# Reading side-chain substitutions in a DUF3243 minibinder

The target is a DUF3243 domain-containing protein from Bacillaceae. Its binding site is mostly helical, with aromatic and aliphatic side chains flanked by charged ones.

Target sequence: MKMAFEKDSAIHDEKIESKMDQMSKEEMDSILDNFEHFKSYLHDKVSKGEKLGLSEDILAKAAKTAAEYLANNAEPKNREEYLLKELWKSGNDEQRTHLSHILVKLAKNEA

Starting 77-residue minibinder: SRERRRRRLERLRSRLRIQYLIIRILSQAPIIAAITSGGMSDKDKKEIIKDAEDSQKEAEKNHEKAEKIIDKLLKKL

Backbone model:
């Protein structure tokens, strides 16, 4: 009886862990689609709007404008946002321009 | 193991937060390009801005859903 109870408990624990692993994997795949959808959206605008000039320079200018706005007008909601805000505030204009180009590269390299 | 799954979920959450931050920052690029363009009609500019706003709203909703899912999974550990 004790051995049967421990075996049943171990079986229940393995099934729970398997369900959590399976659920996390499926949810991870769904979650990653958000960034892929954004990259596809951005690529579509670049491809159809060659006159728009969505070059790395225009993306970096957009990043700089948006980051400046967020640094001045938004309270960070997590440590990632807090870190970026502090990095941004610490820099001068030239350093902020470089950081903006880094942010663009992150988006291009995040697959 | 439970600890390995916790670390994977926390890394995923951090990665998604960084990705969403990039989305929030770069989603302005089509709008900025449209505003600074000299060869685009007002109709095309409005469409680009509307599409960007719709993309931002969808990304926000999906990110909030992702945060809730990860929080739920972390509580079950």
């Amino acid at each position: 009886m004790k051995m049967a109870f421990e075996k049943d408990s171990a079986i229940h624990d393995e099934k729970i862990e398997s369900k959590m692993d399976q659920m996390s994997k499926e949810e991870m795949d769904s979650i990653l689609d958000n960034f892929e959808h954004f990259k596809s959206y951005l690529h579509d605008k670049v491809s159809k709007g060659e006159k728009l000039g969505l070059s790395e320079d225009i993306l970096a200018k957009a990043a700089k404008t948006a980051a400046e706005y967020l640094a001045n007008n938004a309270e960070p909601k997590n440590r990632e946002e807090y870190l970026l805000k502090e990095l941004w505030k610490s820099g001068n204009d030239e350093q902020r321009t470089h950081l903006s180009h880094i942010l663009v590269k992150l988006a291009k390299n995040e697959a | 193991s439970r600890e390995r799954r916790r670390r994977r979920l926390e890394r995923l959450r951090s990665r998604l937060r960084i990705q969403y931050l990039i989305i929030r920052i770069l989603s302005q690029a089509p709008i900025i390009a449209a505003i600074t363009s000299g060869g685009m009609s007002d109709k095309d500019k409005k469409e680009i801005i509307k599409d960007a706003e719709d993309s931002q709203k969808e990304a926000e909703k999906n990110h909030e859903k992702a945060e809730k899912i990860i929080d739920k999974l972390l509580k079950k550990l």

Binder positions 5 to 33 lie in the first helix and 44 to 76 in the second. Every structure and binding effect here is a model's computed judgment, not a measurement. Each variant makes substitutions in the running best, initially the starting binder.

## Arg5→Lys, Arg17→Lys, Gln19→Met

Binder Arg17 touches target Asn78 and forms a salt bridge with Glu80. Gln19 meets target Phe35, while Arg5 has no steady partner. Do these substitutions damage the interface?

Prediction: Yes, binding likely suffers greatly. No reliable pose emerges. Lysine keeps the charge but may not replace Arg17's broad guanidinium group, though no substitution is isolated.

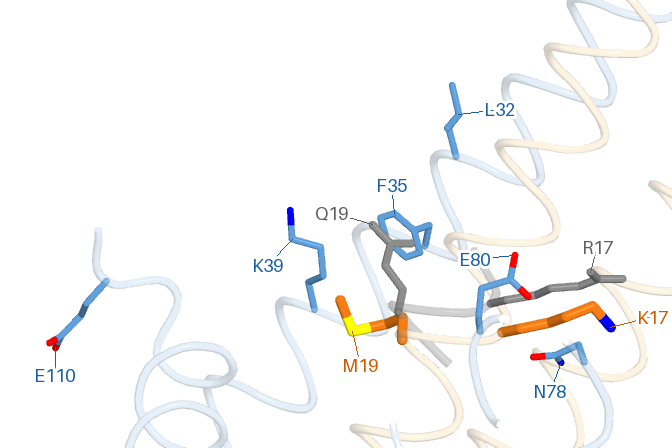
Gln19→Met and Arg17→Lys near target Phe35 and Glu80, with old side chains gray, new ones orange and target residues blue. Each close-up shows one of several predicted models, with close polar atoms joined by dashes; the description keeps to bonds found in a majority of the models.

## Leu12→His, Asp51→Thr

Binder Leu12 rests on target Met28, and Asp51 pairs with target Lys45. How does this variant stack up against the running best?

Prediction: Behind it. Neither new residue holds a contact, and the binder shifts. Losing both hydrophobic packing and a salt bridge plausibly explains the decline.

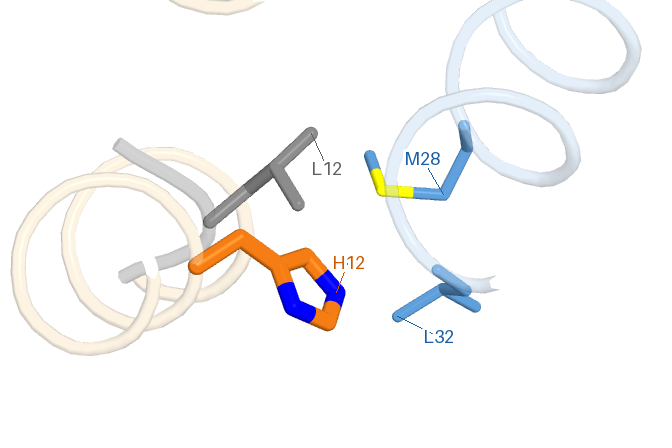
Leu12→His beside target Met28 and Leu32.

## Arg5→Asn, Ser14→Arg, Arg24→Tyr

Binder Ser14 hydrogen-bonds to target Glu80, Arg24 touches target Leu70 and pairs with Glu81, and Arg5 is unengaged. Is this variant an upgrade?

Prediction: No, it is a large downgrade. The model cannot place the binder confidently. Larger side chains at 14 or 24 may crowd this acidic patch.

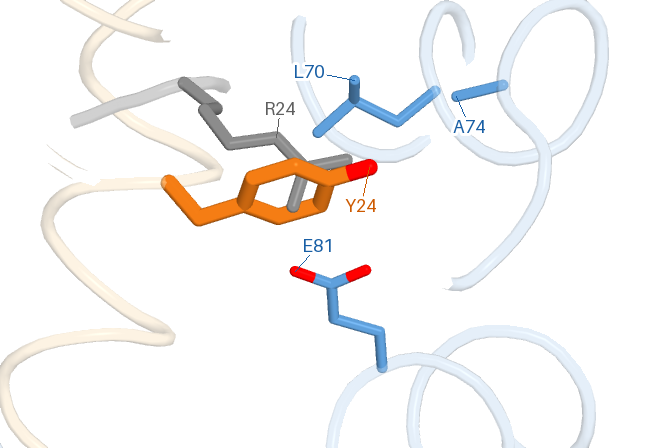
Arg24→Tyr near target Leu70, Ala74 and Glu81.

## Leu12→Met, Ile48→Pro

Binder Leu12 contacts target Met28, and Ile48 contacts target Leu52. Is binding enhanced by this variant?

Prediction: No, it is diminished. In a shifted pose, Met12 reaches target Met28 and Ile31, but Pro48 loses contact. Proline lacks a backbone amide hydrogen and may disturb the second helix here.

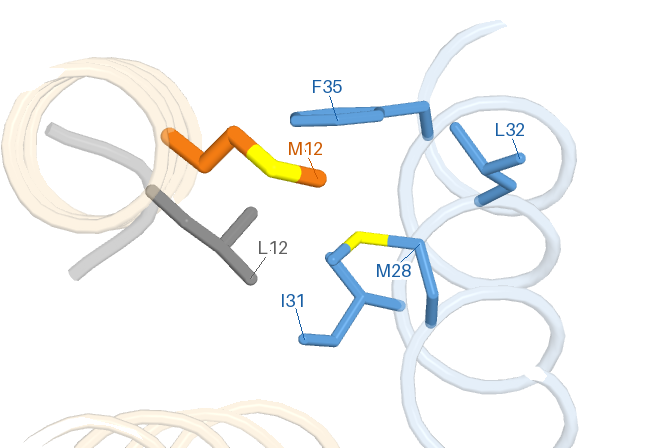
Leu12→Met beside target Met28 and Ile31.

## Ile23→Phe, Ile32→Val, Ser55→Ile

Binder Ile23 lies against target Phe35 and Phe38, Ile32 against target Ala62 and Thr65, and Ser55 against target Tyr41. Does this variant lose affinity?

Prediction: Yes, modelled affinity is lost. Of those partners, Phe23 keeps Phe38, Val32 keeps Ala62 and Ile55 keeps Tyr41. Valine may be too short, while bulk at 23 and 55 may fit the aromatic surface poorly.

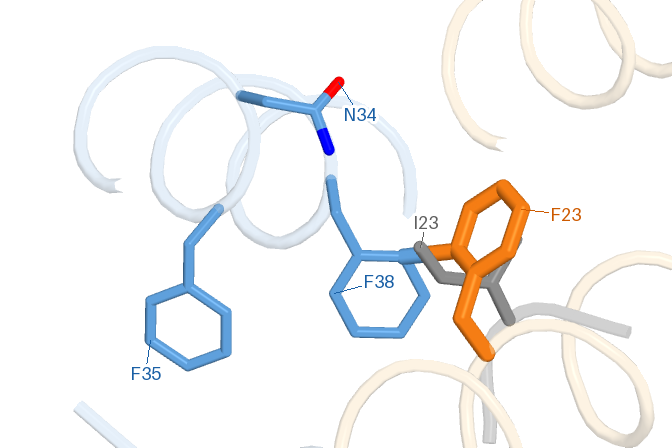
Ile23→Phe near target Phe35 and Phe38.

## Arg17→Phe, Leu21→Ile, Asp51→Glu

Binder Arg17 and Asp51 form salt bridges with target Glu80 and Lys45, respectively. Leu21 touches target Glu81 and Leu84. Does this variant harm the interface?

Prediction: Yes, binding likely suffers badly. No dependable arrangement is found. Phenylalanine cannot pair with target Glu80, a plausible cost, although the other substitutions may contribute.

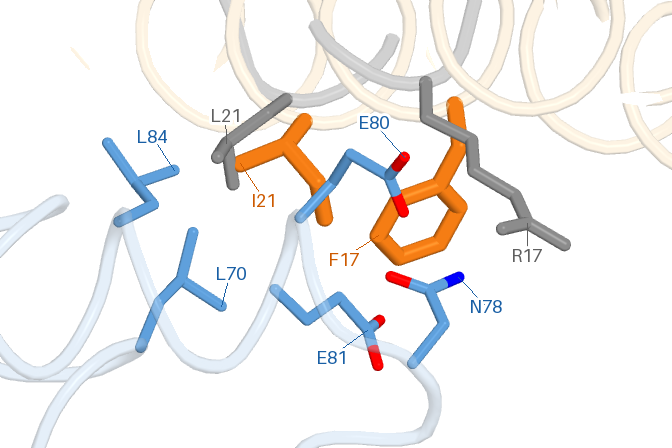
Arg17→Phe and Leu21→Ile near target Glu80, Glu81 and Leu84.

## Ile23→Leu, Leu26→Val, Lys76→Asn

Binder Ile23 and Leu26 share target Phe38, with Ile23 also touching Phe35. Lys76 meets target Met20. How does this variant compare with the running best?

Prediction: It falls behind. Leu23 now meets target Phe38 and Tyr41, Val26 meets target Leu103 and Ala107, and Asn76 disengages. The shifted pose sheds packing on target Phe35, which may explain the loss.

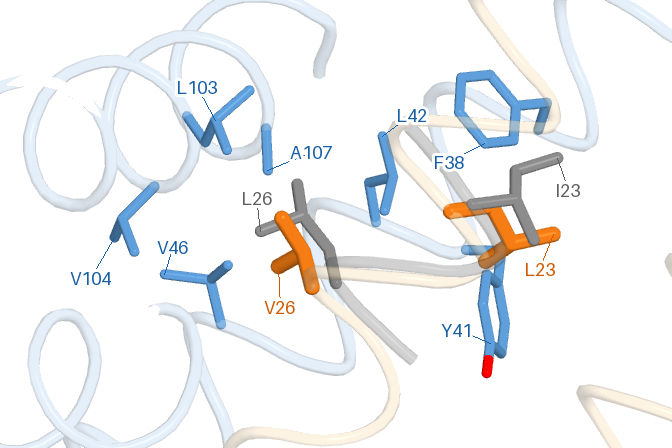
Leu26→Val and Ile23→Leu among target Phe38, Tyr41, Leu103 and Ala107.

## Ser27→Gln, Asp51→Ser

Binder Ser27 sits against target Phe38, and Asp51 pairs with target Lys45. Is this an upgrade for binding?

Prediction: No, it is a steep downgrade. The binder's placement becomes uncertain. Glutamine may be too long beside the aromatic ring, and serine cannot offset the lysine's charge.

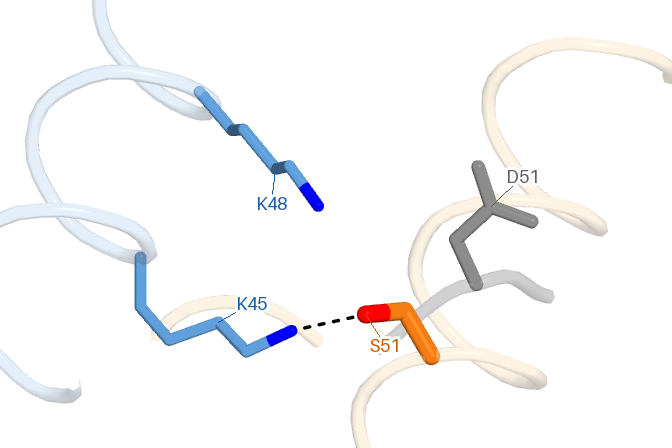
Asp51→Ser near target Lys45 and Lys48.

## Leu26→Ile, Ser55→Val, Leu77→Trp

Binder Leu26 touches target Phe38, Ser55 touches target Tyr41, and terminal Leu77 has no lasting contact. Do these substitutions enhance binding?

Prediction: No, they diminish it. Ile26 moves to target Val104 and Ala107, Val55 stays on Tyr41, and Trp77 grazes target Met20. Branching near the backbone may drive the accompanying shift, which separates binder Ile22 from target Phe35.

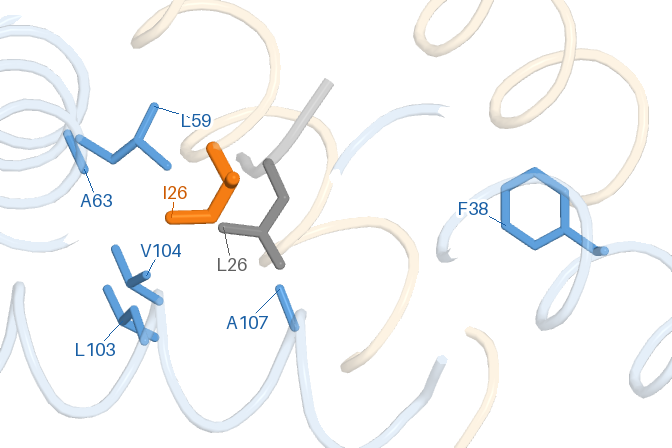
Leu26→Ile near target Phe38, Val104 and Ala107.

## Glu10→Leu, Ser27→Thr, Pro30→Leu

Binder Ser27 meets target Phe38, Pro30 meets target Tyr41 and Leu42, and Glu10 has no steady partner. Does this variant lose affinity?

Prediction: No, it gains modelled affinity, and all three substitutions carry forward. Leu30 contacts target Leu42 and Leu59, Thr27 keeps Phe38, and Leu10 remains unengaged. Replacing proline may steady the helix and fill hydrophobic space, though its contribution is not isolated.

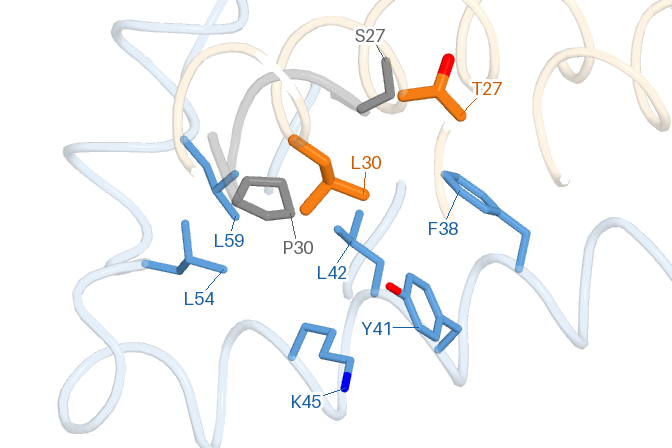
Pro30→Leu and Ser27→Thr among target Phe38, Leu42 and Leu59.

## Arg15→Met, Ala29→Phe, Leu30→Val

Binder Arg15 touches target Leu32, Ala29 faces target Ala62 and Ala63, and Leu30 spans target Leu42 and Leu59. Would these substitutions damage the interface?

Prediction: Yes, binding likely suffers severely. No trustworthy pose results. Phenylalanine probably cannot fit where alanines let the helices approach closely, and valine shortens the reach of position 30.

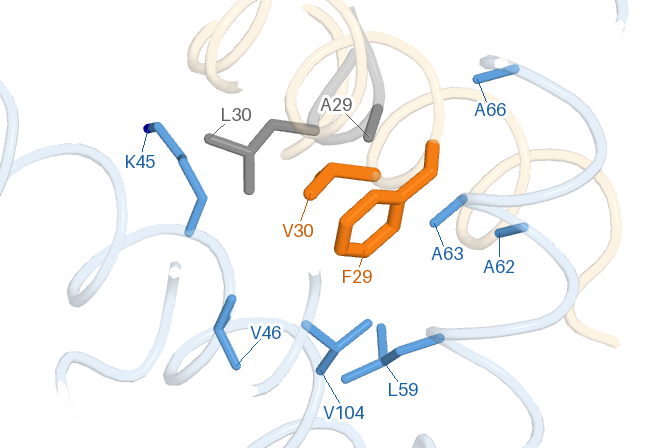
Ala29→Phe and Leu30→Val near target Leu59, Ala62 and Ala63.

## Leu26→Val, Met40→Leu, Lys76→Glu

Binder Leu26 contacts target Phe38 and Val104, loop residue Met40 covers target Leu52 and Leu54, and Lys76 brushes target Met20. Where does this variant stand against the running best?

Prediction: Roughly level, and it is not kept. The pose shifts, with Val26 on target Ala107 and Glu76 on Met20. Leu40 retains both partners. Gains and losses elsewhere may cancel.

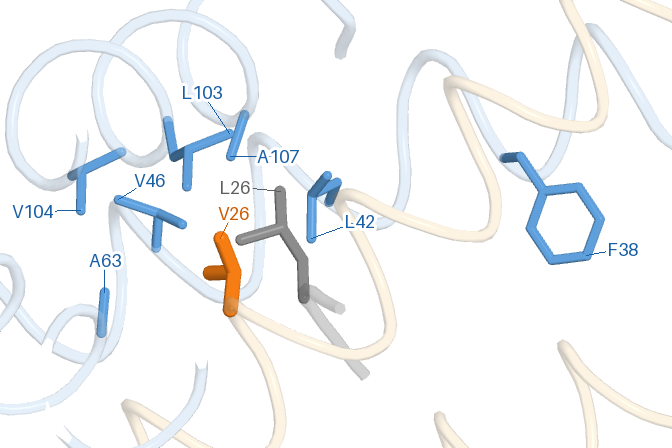
Leu26→Val near target Phe38, Val104 and Ala107.

## Ile32→His, Lys72→Met, Leu73→His

Binder Ile32 covers target Ala62, Thr65 and Ala66. Leu73 skims target Asp21 and Ser24, while Lys72 is unengaged. Is this variant an upgrade?

Prediction: No, it is a major downgrade. The binder shifts, and His32 retains only Ala62. His73 touches target Met23 and hydrogen-bonds to Glu27, which binder Met72 grazes. These additions apparently cannot repay the lost nonpolar packing.

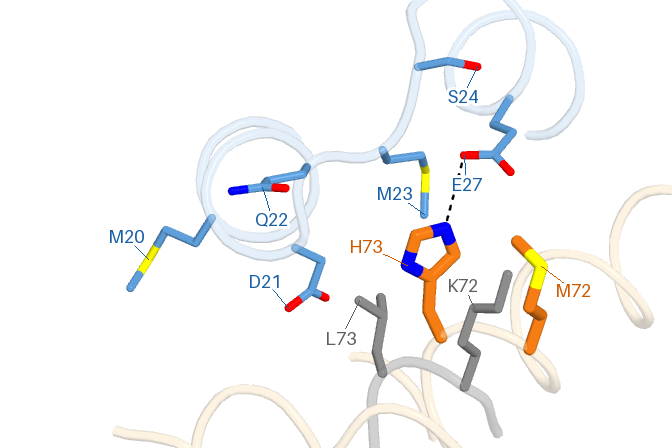
Leu73→His and Lys72→Met near target Met23, Ser24 and Glu27.

## Gln19→Tyr, Ile25→Met, Ala33→Phe

Binder Gln19 meets target Phe35, and Ile25 meets target Ala63 and Leu103. Ala33 lightly touches the patch around target Leu54. Is binding enhanced?

Prediction: No, it is greatly diminished. Tyr19 hydrogen-bonds to target Glu110, Met25 adds target Ala67, and Phe33 contacts target Leu54 and Ile58. Binder Met40 loses both its leucine partners, perhaps displaced by the phenylalanine.

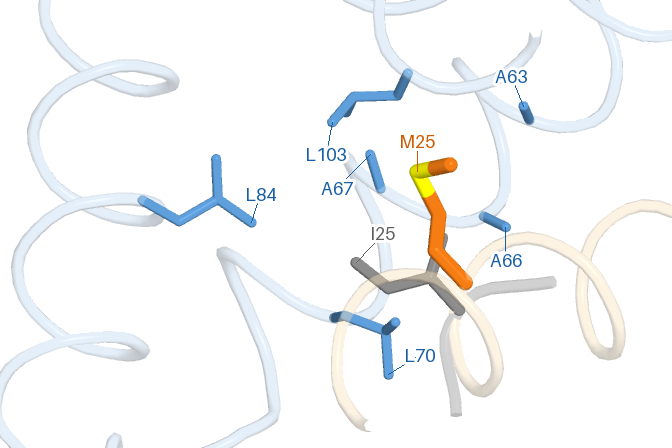
Ile25→Met among target Ala63, Ala67 and Leu103.

## Leu26→Lys, Asn62→Gly, Lys65→Arg

Binder Leu26 contacts target Phe38 and Val104, Asn62 meets target Ile31, and Lys65 grazes target Glu27. Does this variant give up affinity?

Prediction: Yes, expected affinity drops sharply. Lys26 meets target Leu42, Gly62 brushes target Asn34 and Phe35, and Arg65 disengages. A charge in hydrophobic surroundings is probably costly, and glycine may loosen the helix.

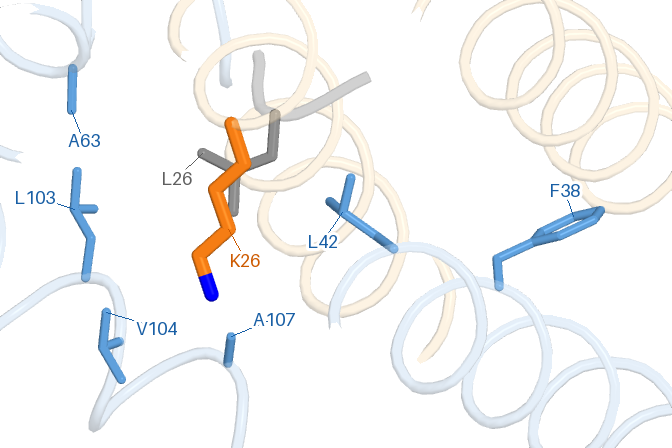
Leu26→Lys among target Phe38, Leu42 and Val104.

## Ile23→Ala, Ser55→Ala

Binder Ile23 rests on target Phe35 and Phe38, and Ser55 just reaches the latter. Do these substitutions damage the interface?

Prediction: No, binding likely benefits, and both are kept. Both alanines contact target Phe38, and Ala55 adds target Tyr41. Binder Leu26 and Leu30 now reach target Val46, suggesting that small side chains let the helices settle closer.

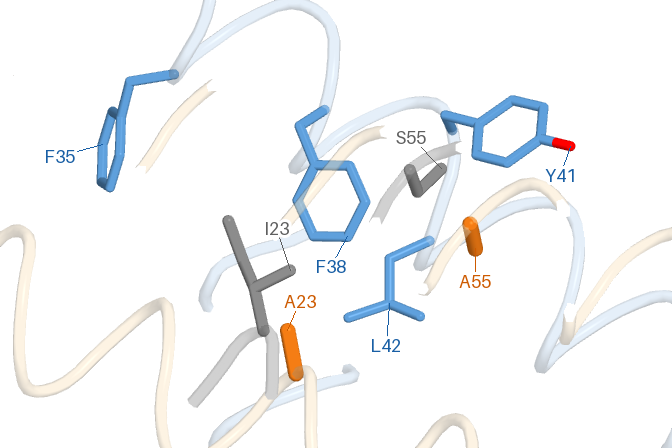
Ile23→Ala and Ser55→Ala beside target Phe35, Phe38 and Tyr41.

## Gln19→Pro, Ile22→Val, Asn62→Leu

Binder Gln19 touches target Phe35, Ile22 touches target Leu106 and Ala107, and Asn62 skims target Asn34 and Phe38. How does this variant stack up?

Prediction: Ahead of the running best, which it replaces. Pro19 keeps Phe35, Val22 keeps Leu106, and Leu62 engages Asn34 and Phe38 more fully. Binder Tyr20 gains both target phenylalanines. Better coverage of these rings may outweigh the lost salt bridge between binder Arg24 and target Glu81.

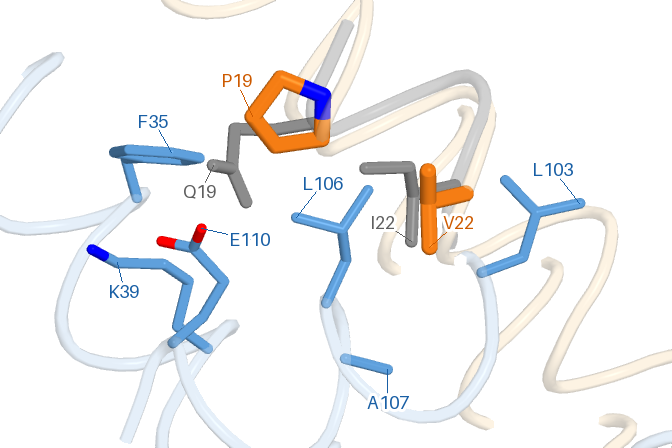
Ile22→Val and Gln19→Pro near target Phe35, Leu106 and Ala107.

## Arg8→Tyr, Ile70→Trp

Binder Arg8 grazes target Met28, and Ile70 rests on target Ile31. Is this an upgrade over the running best?

Prediction: No, it is a large downgrade. Tyr8 has no steady partner, and Trp70 meets target Met28. Binder Leu12 loses target Ile31 and Leu32, and Tyr20 loses target Phe35, so tryptophan's bulk may disrupt neighboring packing.

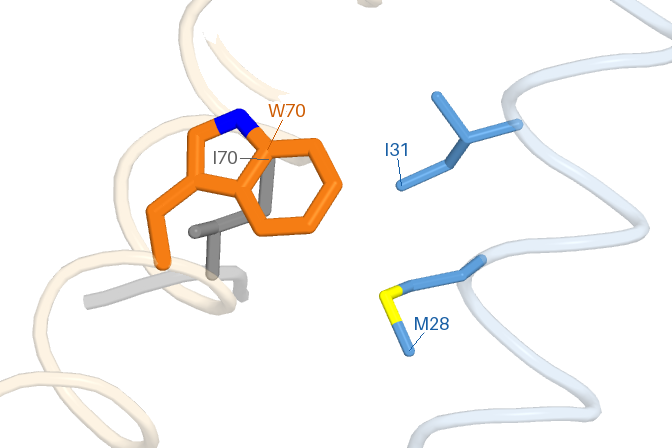
Ile70→Trp beside target Met28 and Ile31.

## What this target wants

The overall best combines Glu10→Leu, Gln19→Pro, Ile22→Val, Ile23→Ala, Ser27→Thr, Pro30→Leu, Ser55→Ala and Asn62→Leu. It is predicted to bind far better than the start, with a confidently modelled interface.

Final sequence: SRERRRRRLLRLRSRLRIPYLVARILTQALIIAAITSGGMSDKDKKEIIKDAEDAQKEAEKLHEKAEKIIDKLLKKL

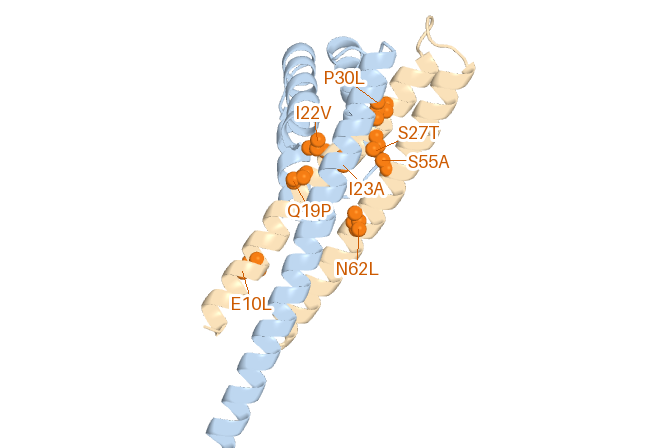
The final complex, with the target pale blue, the binder pale orange and substituted side chains as orange spheres.

The predictions favor a hydrophobic core on the binder's first helix. Aliphatic Ile25, Leu26, Leu30 and Ile32 cover a surface including target Val46, Leu59, Ala62 and Leu103. Around target Phe35, Phe38 and Tyr41, they favor compact binder residues at 19, 23 and 55, flanked by the larger Tyr20 and Leu62. Binder Leu12 and Ile70 extend nonpolar packing to target Ile31, and Met40 and Ile48 to target Leu52.

At the edges, the favored designs keep binder Ser14 and Arg17 beside target Glu80, and Asp51 beside target Lys45 and Lys48.

The predictions disfavor variants with added bulk at binder positions 23, 29, 33, 55 or 70, charge at 26, or histidine at 12 or 32. Proline depends on context: improved variants remove it at 30 and introduce it at 19, while a poorer one places it at 48. Because the substitutions come in groups, each single-position preference remains an inference.